# Recognition of a four-helix bundle by a nanobody

The target was a four-helix bundle protein from Bacteroidota, possibly one domain of a larger chain.

Target sequence: MHNFRQLQIWKEGMAIAKATYLLINILPSKEKFGLISQISRCAVSVPSNVAEGSSRSSNKEFGHFLSIALGSLFELETQLLLSADLGFLTSEHIESLLTEIIQLQKKISTFKKTLI

Its binding site was helical, with E12, A15, I16, K18, A19, Y21, L22 and L23 from one stretch and H93, S96, L97 and E100 from another. The binder was a 125-residue nanobody, numbered sequentially rather than by an antibody convention.

Starting binder sequence: QVQLQESGGGLVQAGGSLRLSCAASGHTSSIESMGWFRQAPGKEREFVGAILLRFGIASYADSVKDRFTISRDNAKNTVYLEMNNLKPEDTAVYYCAAIEELTIELPNEGKYDYWGQGTQVTVSS

Predicted structure:
Amino acid sequence: MHNFRQLQIWKEGMAIAKATYLLINILPSKEKFGLISQISRCAVSVPSNVAEGSSRSSNKEFGHFLSIALGSLFELETQLLLSADLGFLTSEHIESLLTEIIQLQKKISTFKKTLI
Amino acid sequence: QVQLQESGGGLVQAGGSLRLSCAASGHTSSIESMGWFRQAPGKEREFVGAILLRFGIASYADSVKDRFTISRDNAKNTVYLEMNNLKPEDTAVYYCAAIEELTIELPNEGKYDYWGQGTQVTVSS
């Protein structure tokens, strides 16, 4: 059992990653190596970097990996908005997921501040 | 403890539509997703579709993908299965199911913790 599995930001990152994997099934198959690939990578990167940062010996290192996770959330937000702008997804498809992504961005930012 | 109650089943002609409801009660705040399964007489129970309650994102079995829609009303702790263009092969007992754990294995019936009693859907030709 690892400490990171009890972190709320890790649990939320896993939830967003799972929801994202279900959502990308709506994207056209021609995007397999385009948006599907990029969105998948960003979604997995979030909980992965939270977990990796938690294994490090210093708060400075943990904070660095949380910054990477936060960057991945901004990329994911952008890619979902782009997918909607291109007509691959509707506002209804992404509305709840975007809300959760933005909330996790805030939670990670706040958590990072406690590490200083 | 979570209890699930399906409603809305019945007899409908081929090409018709039907909307099933599943109301959850009890300790519902722990439920992460809800889904629908169906079982025709003499056959194994099969996955129909599921929805992540927080995100409103649903997945479907290939056989129903273009005809069925799952939605949720979190205020009422209820999910719906809207079935359109029904076919005789859709005849089955439809079961609502729920799971507390976040899991990527939504289609796998063995992962669902709670089950309703089922509601009969009969599609006549």

In the binder's CDR2 loop, L52, F55 and I57 lay against the site's nonpolar side chains, while R54 paired with target E12 and E100. Framework residue R72 hydrogen-bonded to target S96, and CDR3 contributed L102 and L106.

All structures and effects on binding described here came from computational prediction, not from experiment. Each design was built on and compared with the reference, the best binder up to that point.

## L52W/F55I

Binder L52 rested on target A19 and L22, and F55 on A15, A19, L97 and E100. Predicted engagement of the target by L52W/F55I waned sharply, and no reliable complex emerged. Tryptophan may have been too bulky or isoleucine too small, but the design could not separate these possibilities.

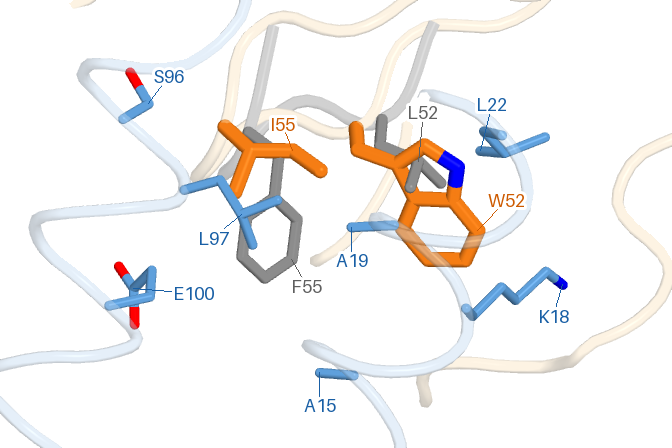
Binder mutations L52W/F55I near target A15, A19, L22 and L97, with old side chains gray, new ones orange and target residues blue. These views use one predicted model apiece and draw its polar contacts as dashes; the text follows the consensus of the predictions, so the two can differ.

## F55Y/I104V/L106K

Besides F55, this design altered binder I104, which grazed target K18, and L106, which lay on target L22. With F55Y/I104V/L106K in place, modelled binding fell steeply, leaving the binder's placement uncertain. A hydroxyl and a charge had been introduced at largely nonpolar contacts, and either could have been costly to shield from water.

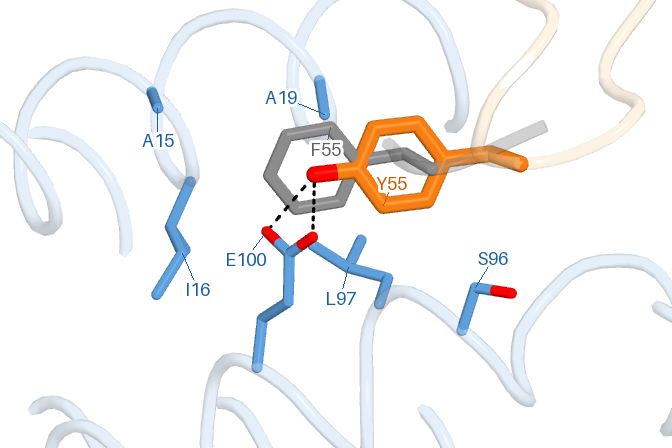
F55Y beside target A15, I16, A19 and L97.

## I57V

Binder I57 contacted target A19, L22 and L23. The I57V variant was predicted to bind about as tightly as the reference, and was not adopted. Valine kept both leucine contacts but no longer reached A19, suggesting that isoleucine's extra carbon contributed little.

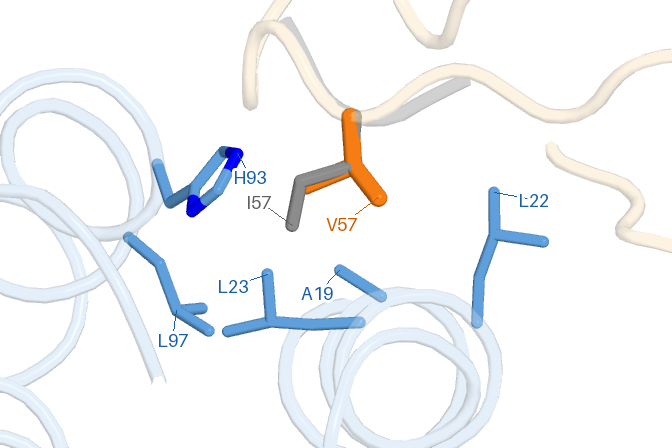
I57V beside target A19, L22 and L23.

## I57V/I104T

The same shortening of binder I57 was combined with replacement of I104, at the fringe of target K18. In the model, I57V/I104T behaved as a greatly improved binder and became the reference.

T104 settled against target K18 and L22, V57 held L22 and L23, and binder R54 gained packing against target E100. Since I57V alone had been neutral, I104T probably drove the gain, at least alongside valine. Its smaller, partly polar side chain may have suited the boundary between a lysine and a leucine.

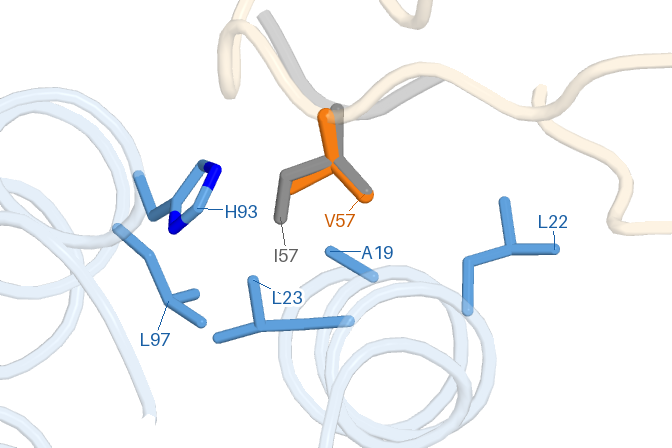
I57V, from the I57V/I104T design, beside target A19, L22 and L23.

## L102A/T103Y

Binder L102 lay against target A15 and K18, with a backbone hydrogen bond to K18, while T103 only brushed L22. Computed engagement by L102A/T103Y dropped greatly. The binder shifted, neither new residue held a steady contact, and T104 left K18 and L22. Lost leucine packing, added tyrosine bulk or both may have displaced CDR3.

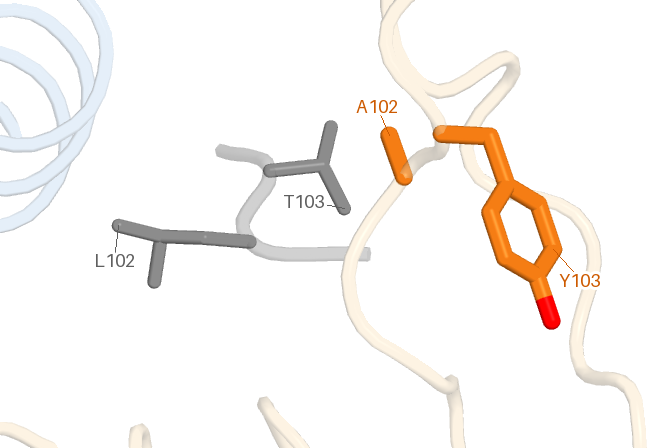
L102A/T103Y, with the old binder superimposed on the new pose.

## L102V

Here binder L102, the partner of target A15 and K18, was changed alone. With L102V in place, predicted binding fell markedly. Valine made no lasting target contact and T104 lost its packing, although binder E32 formed a salt bridge with target K18. In this background, the shorter side chain apparently could not keep the loop seated.

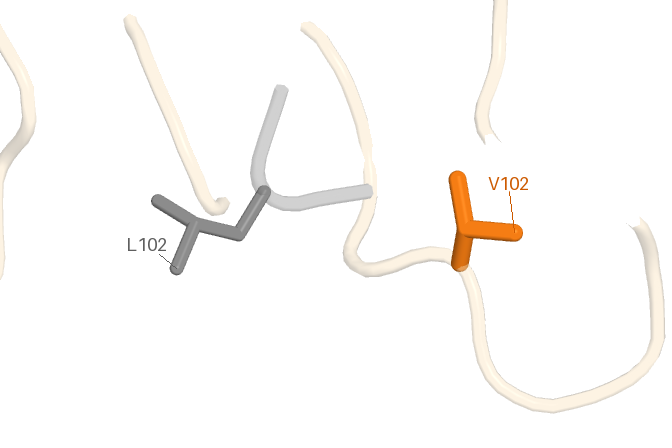
L102V, with the old binder superimposed on the new pose.

## R54S/V57A/L102I

Binder R54 bridged target E12 and E100, V57 covered L22 and L23, and L102 met A15 and K18. The R54S/V57A/L102I variant was expected to bind far less tightly than the reference, and had no well-defined position on the target. Loss of charge pairing and thinner nonpolar packing were both plausible causes.

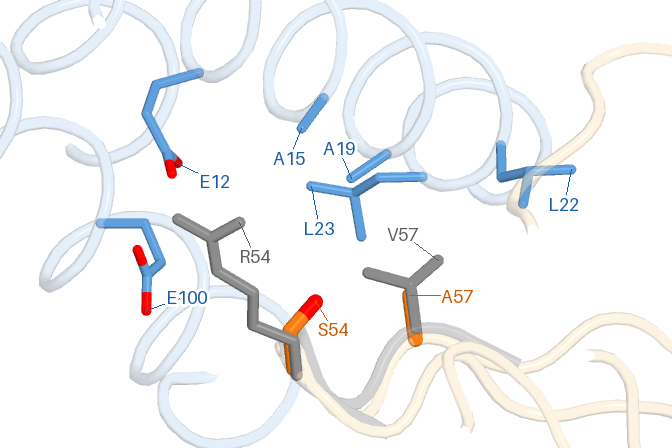
R54S/V57A near target E12, L22, L23 and E100, with the variant overlaid on the earlier pose.

## L52Y/R54K/T103V

These mutations replaced binder L52, on target A19 and L22; R54, between the glutamates; and T103, at the edge of target L22. The variant behaved in the prediction as a severely compromised binder, without a dependable pose. Lysine retained the charge but lacked arginine's broad hydrogen-bonding group, and tyrosine may have crowded A19. No mutation could be singled out.

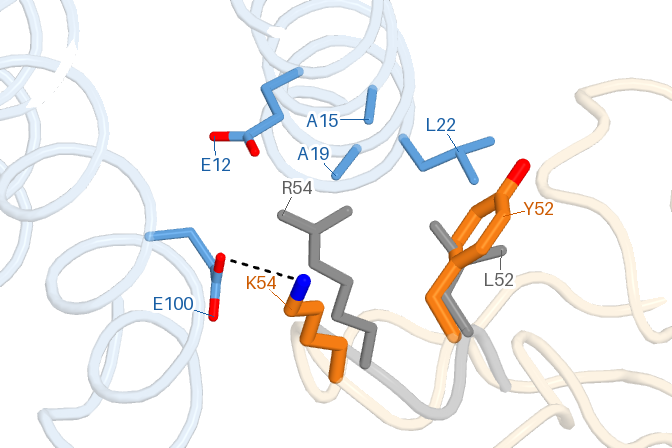
L52Y/R54K near target E12, A19, L22 and E100.

## F55V/T104D

In the reference, binder F55 spanned target A15, I16, A19, L97 and E100, and T104 touched K18 and L22. Modelled engagement by F55V/T104D weakened drastically, and the complex could not be placed with confidence. Valine probably could not fill the ring's space, while aspartate, though complementary to K18, would have brought charge close to L22.

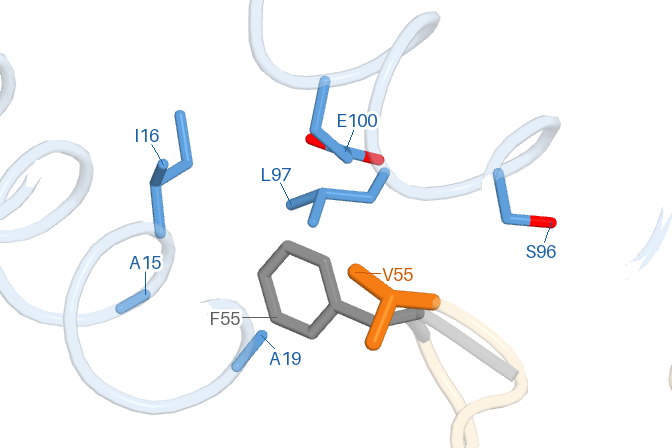
F55V near target A15, I16, A19 and L97, with the variant overlaid on the earlier pose.

## R54Y/T103Q

Binder R54 formed salt bridges with target E12 and E100, whereas T103 scarcely reached L22. With R54Y/T103Q in place, computed binding fell a long way, and no trustworthy arrangement was found. Tyrosine could not balance the acidic pair, a likely cost, although glutamine may also have disturbed CDR3.

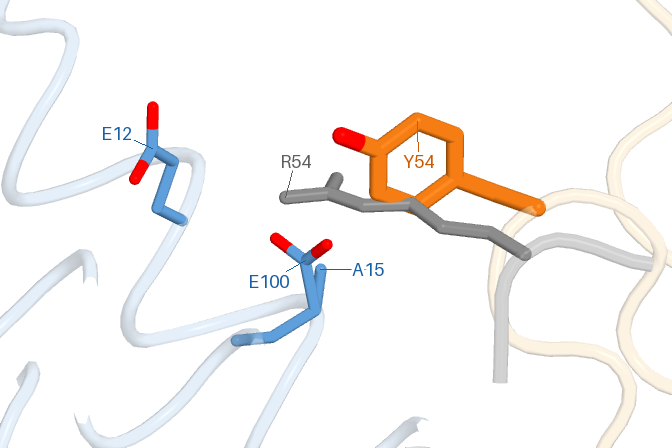
R54Y near target E12, A15 and E100.

## T103S

This mutation removed one methyl group from binder T103, which had only marginal contact with target L22. The T103S variant was predicted to bind much less tightly than the reference.

S103 made a backbone hydrogen bond to target K18, and binder E32 paired with the same lysine. However, binder L102 lost its packing on target A15 and K18, and R54 its packing on E100. Threonine's branch may have shaped the loop so that its neighbour could reach the helix, a role the new polar contacts did not replace.

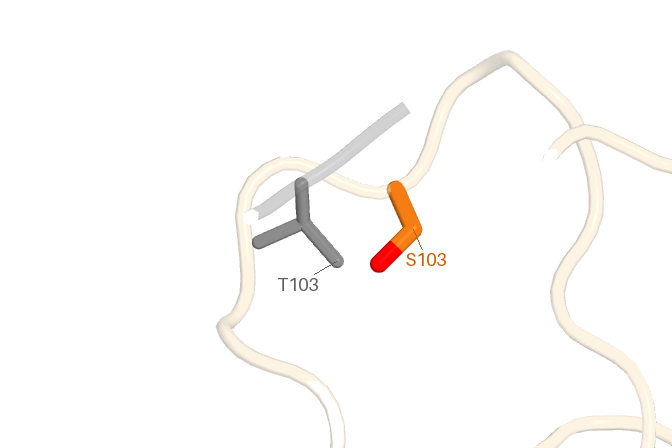
T103S, with the old binder superimposed on the new pose.

## F55L/L102W

Binder F55 reached both stretches of the site, and L102 rested on target A15 and K18. In the model, F55L/L102W behaved as a much poorer binder, with no convincing docked structure. Both positions stayed hydrophobic, which suggested that shape mattered too: leucine lacked the flat ring, and tryptophan demanded more room.

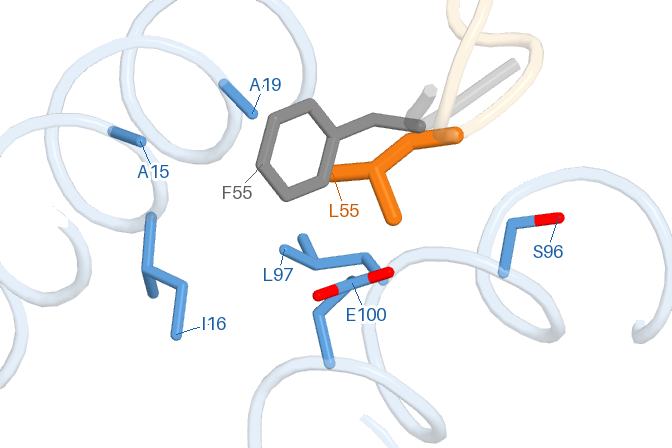
F55L near target A15, I16, A19 and L97, with the variant overlaid on the earlier pose.

## R54L/F55L/L102K

This design changed binder R54 at the target glutamates, F55 at the nonpolar patch, and L102 beside target A15 and K18. Predicted engagement by R54L/F55L/L102K waned severely, and the binding geometry was unresolved. The salt-bridging group and the ring were removed together, and the new lysine may have repelled K18.

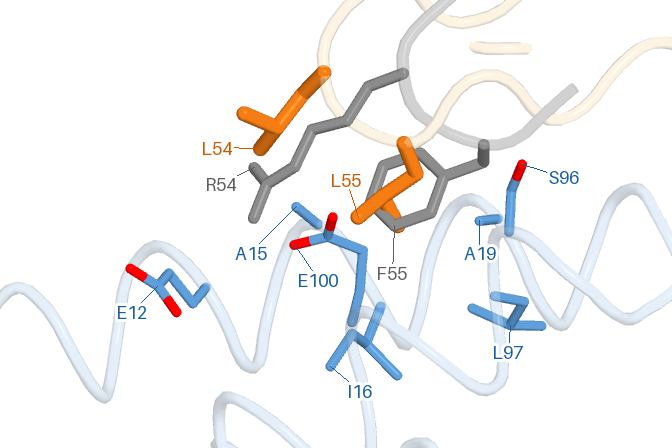
R54L/F55L near target E12, A15, A19, L97 and E100.

## S33G/M34I/P107A

Binder S33 and M34 in CDR1, and P107 in CDR3, had no persistent contact with the target. With S33G/M34I/P107A in place, predicted binding rose, and all three mutations passed into the reference. The new residues made no steady contact either, so contacts did not explain the gain. Altered loop flexibility or internal packing was a possibility.

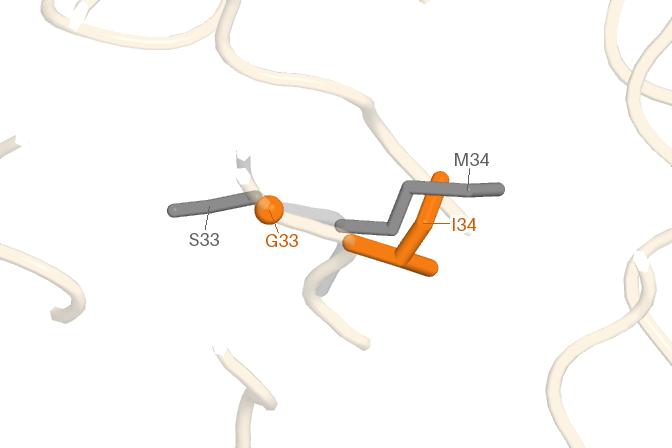
The binder mutations S33G and M34I.

## L102V in the S33G/M34I/P107A background

In the new reference, binder L102 still lay against target A15 and K18. This time the L102V variant was predicted to bind more tightly, and it became the reference.

Valine kept both contacts and added a backbone hydrogen bond to K18. Binder R54 gained salt bridges to target E12 and E100, while losing its packing on E100. The same mutation had been strongly unfavourable before S33G/M34I/P107A, so those changes may have repositioned CDR3 enough for a shorter side chain to fit.

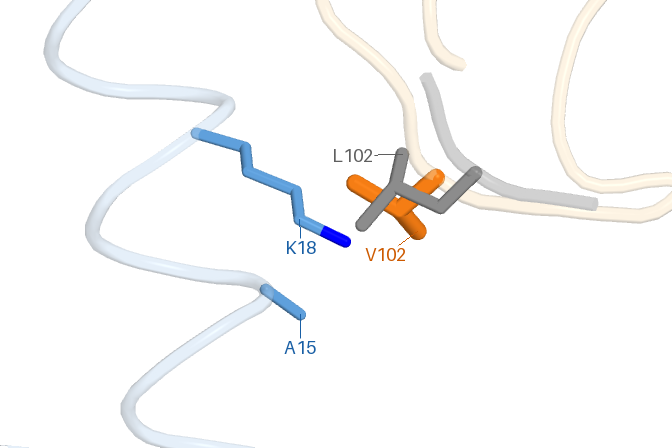
L102V beside target A15 and K18.

## V102R

Binder V102 now sat on target A15 and K18, its backbone hydrogen-bonded to the lysine. Variant V102R behaved computationally as a heavily compromised binder, lacking any credible pose. A long, positive side chain probably fitted poorly over the alanine and was repelled by K18.

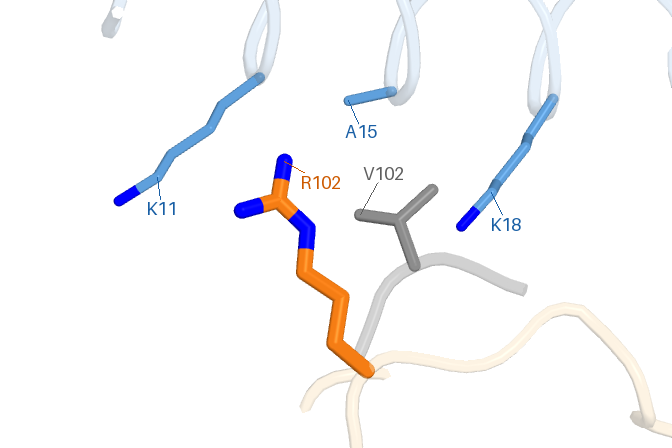
V102R near target K11, A15 and K18.

## I34V/T104V

Binder I34 had no steady target contact, while T104 touched target K18 and L22. Modelled engagement by I34V/T104V waned, and the reference was kept. V104 retained both contacts, V34 made none, and binder R54 regained packing on target E100, so the contacts did not account for the decline. Either threonine's hydroxyl or isoleucine's internal packing may have mattered.

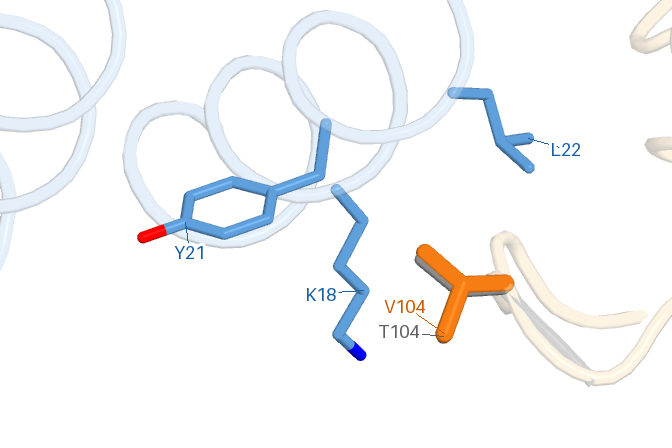
T104V beside target K18, Y21 and L22.

## L52P/S59T/L106E

Binder L52 covered target A19 and L22, S59 skimmed L22, and L106 pressed against that same leucine. With L52P/S59T/L106E in place, expected binding fell sharply, and no reliable complex was obtained. Proline may have distorted CDR2, and glutamate would have been a poor partner for L22.

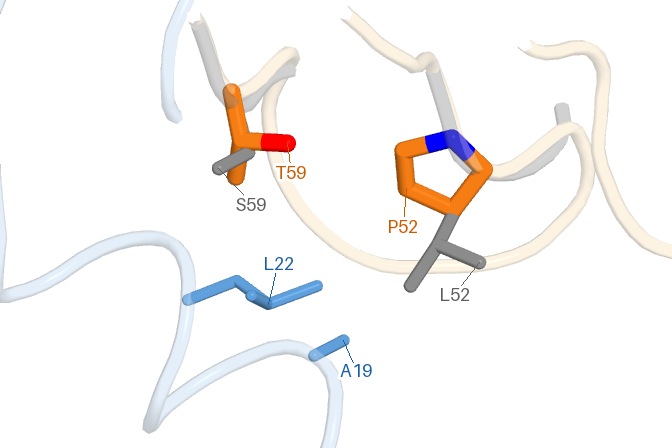
L52P/S59T near target A19 and L22, with the variant overlaid on the earlier pose.

## What the predictions favoured

The best design carried S33G/M34I/I57V/L102V/I104T/P107A. It had a confidently modelled interface and was predicted to bind far better than the starting nanobody.

Final binder sequence: QVQLQESGGGLVQAGGSLRLSCAASGHTSSIEGIGWFRQAPGKEREFVGAILLRFGVASYADSVKDRFTISRDNAKNTVYLEMNNLKPEDTAVYYCAAIEEVTTELANEGKYDYWGQGTQVTVSS

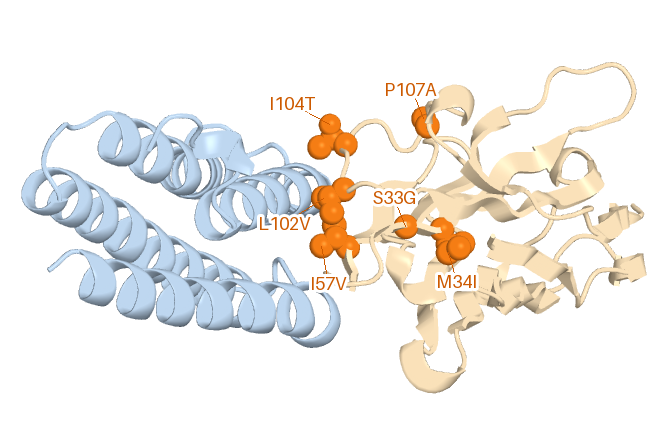
The final complex, with the target pale blue, the binder pale orange and side chains that differ from the start as orange spheres.

The predictions favoured a nonpolar centre with polar partners at its rim. Binder F55 covered target A15, I16, A19, L97 and E100 and made a backbone hydrogen bond with L97. Leucines at binder 52 and 106, with valine or isoleucine at 57, surrounded target L22. Binder R54 paired with target E12 and E100, and R72 with S96. Positions 52, 54, 55 and 106 were changed only in combinations, all unfavourable, so their individual requirements remained inferences.

In CDR3, the models preferred threonine at binder 104, against target K18 and L22, and threonine over serine at 103. Position 102 called for a modest aliphatic side chain on target A15 and K18, with valine preferred only after the supporting loops had changed. The predictions argued against positive charge at 102 and, less directly, against charges beside target L22, large aromatics at binder 52 or 102, and loss of R54 or F55.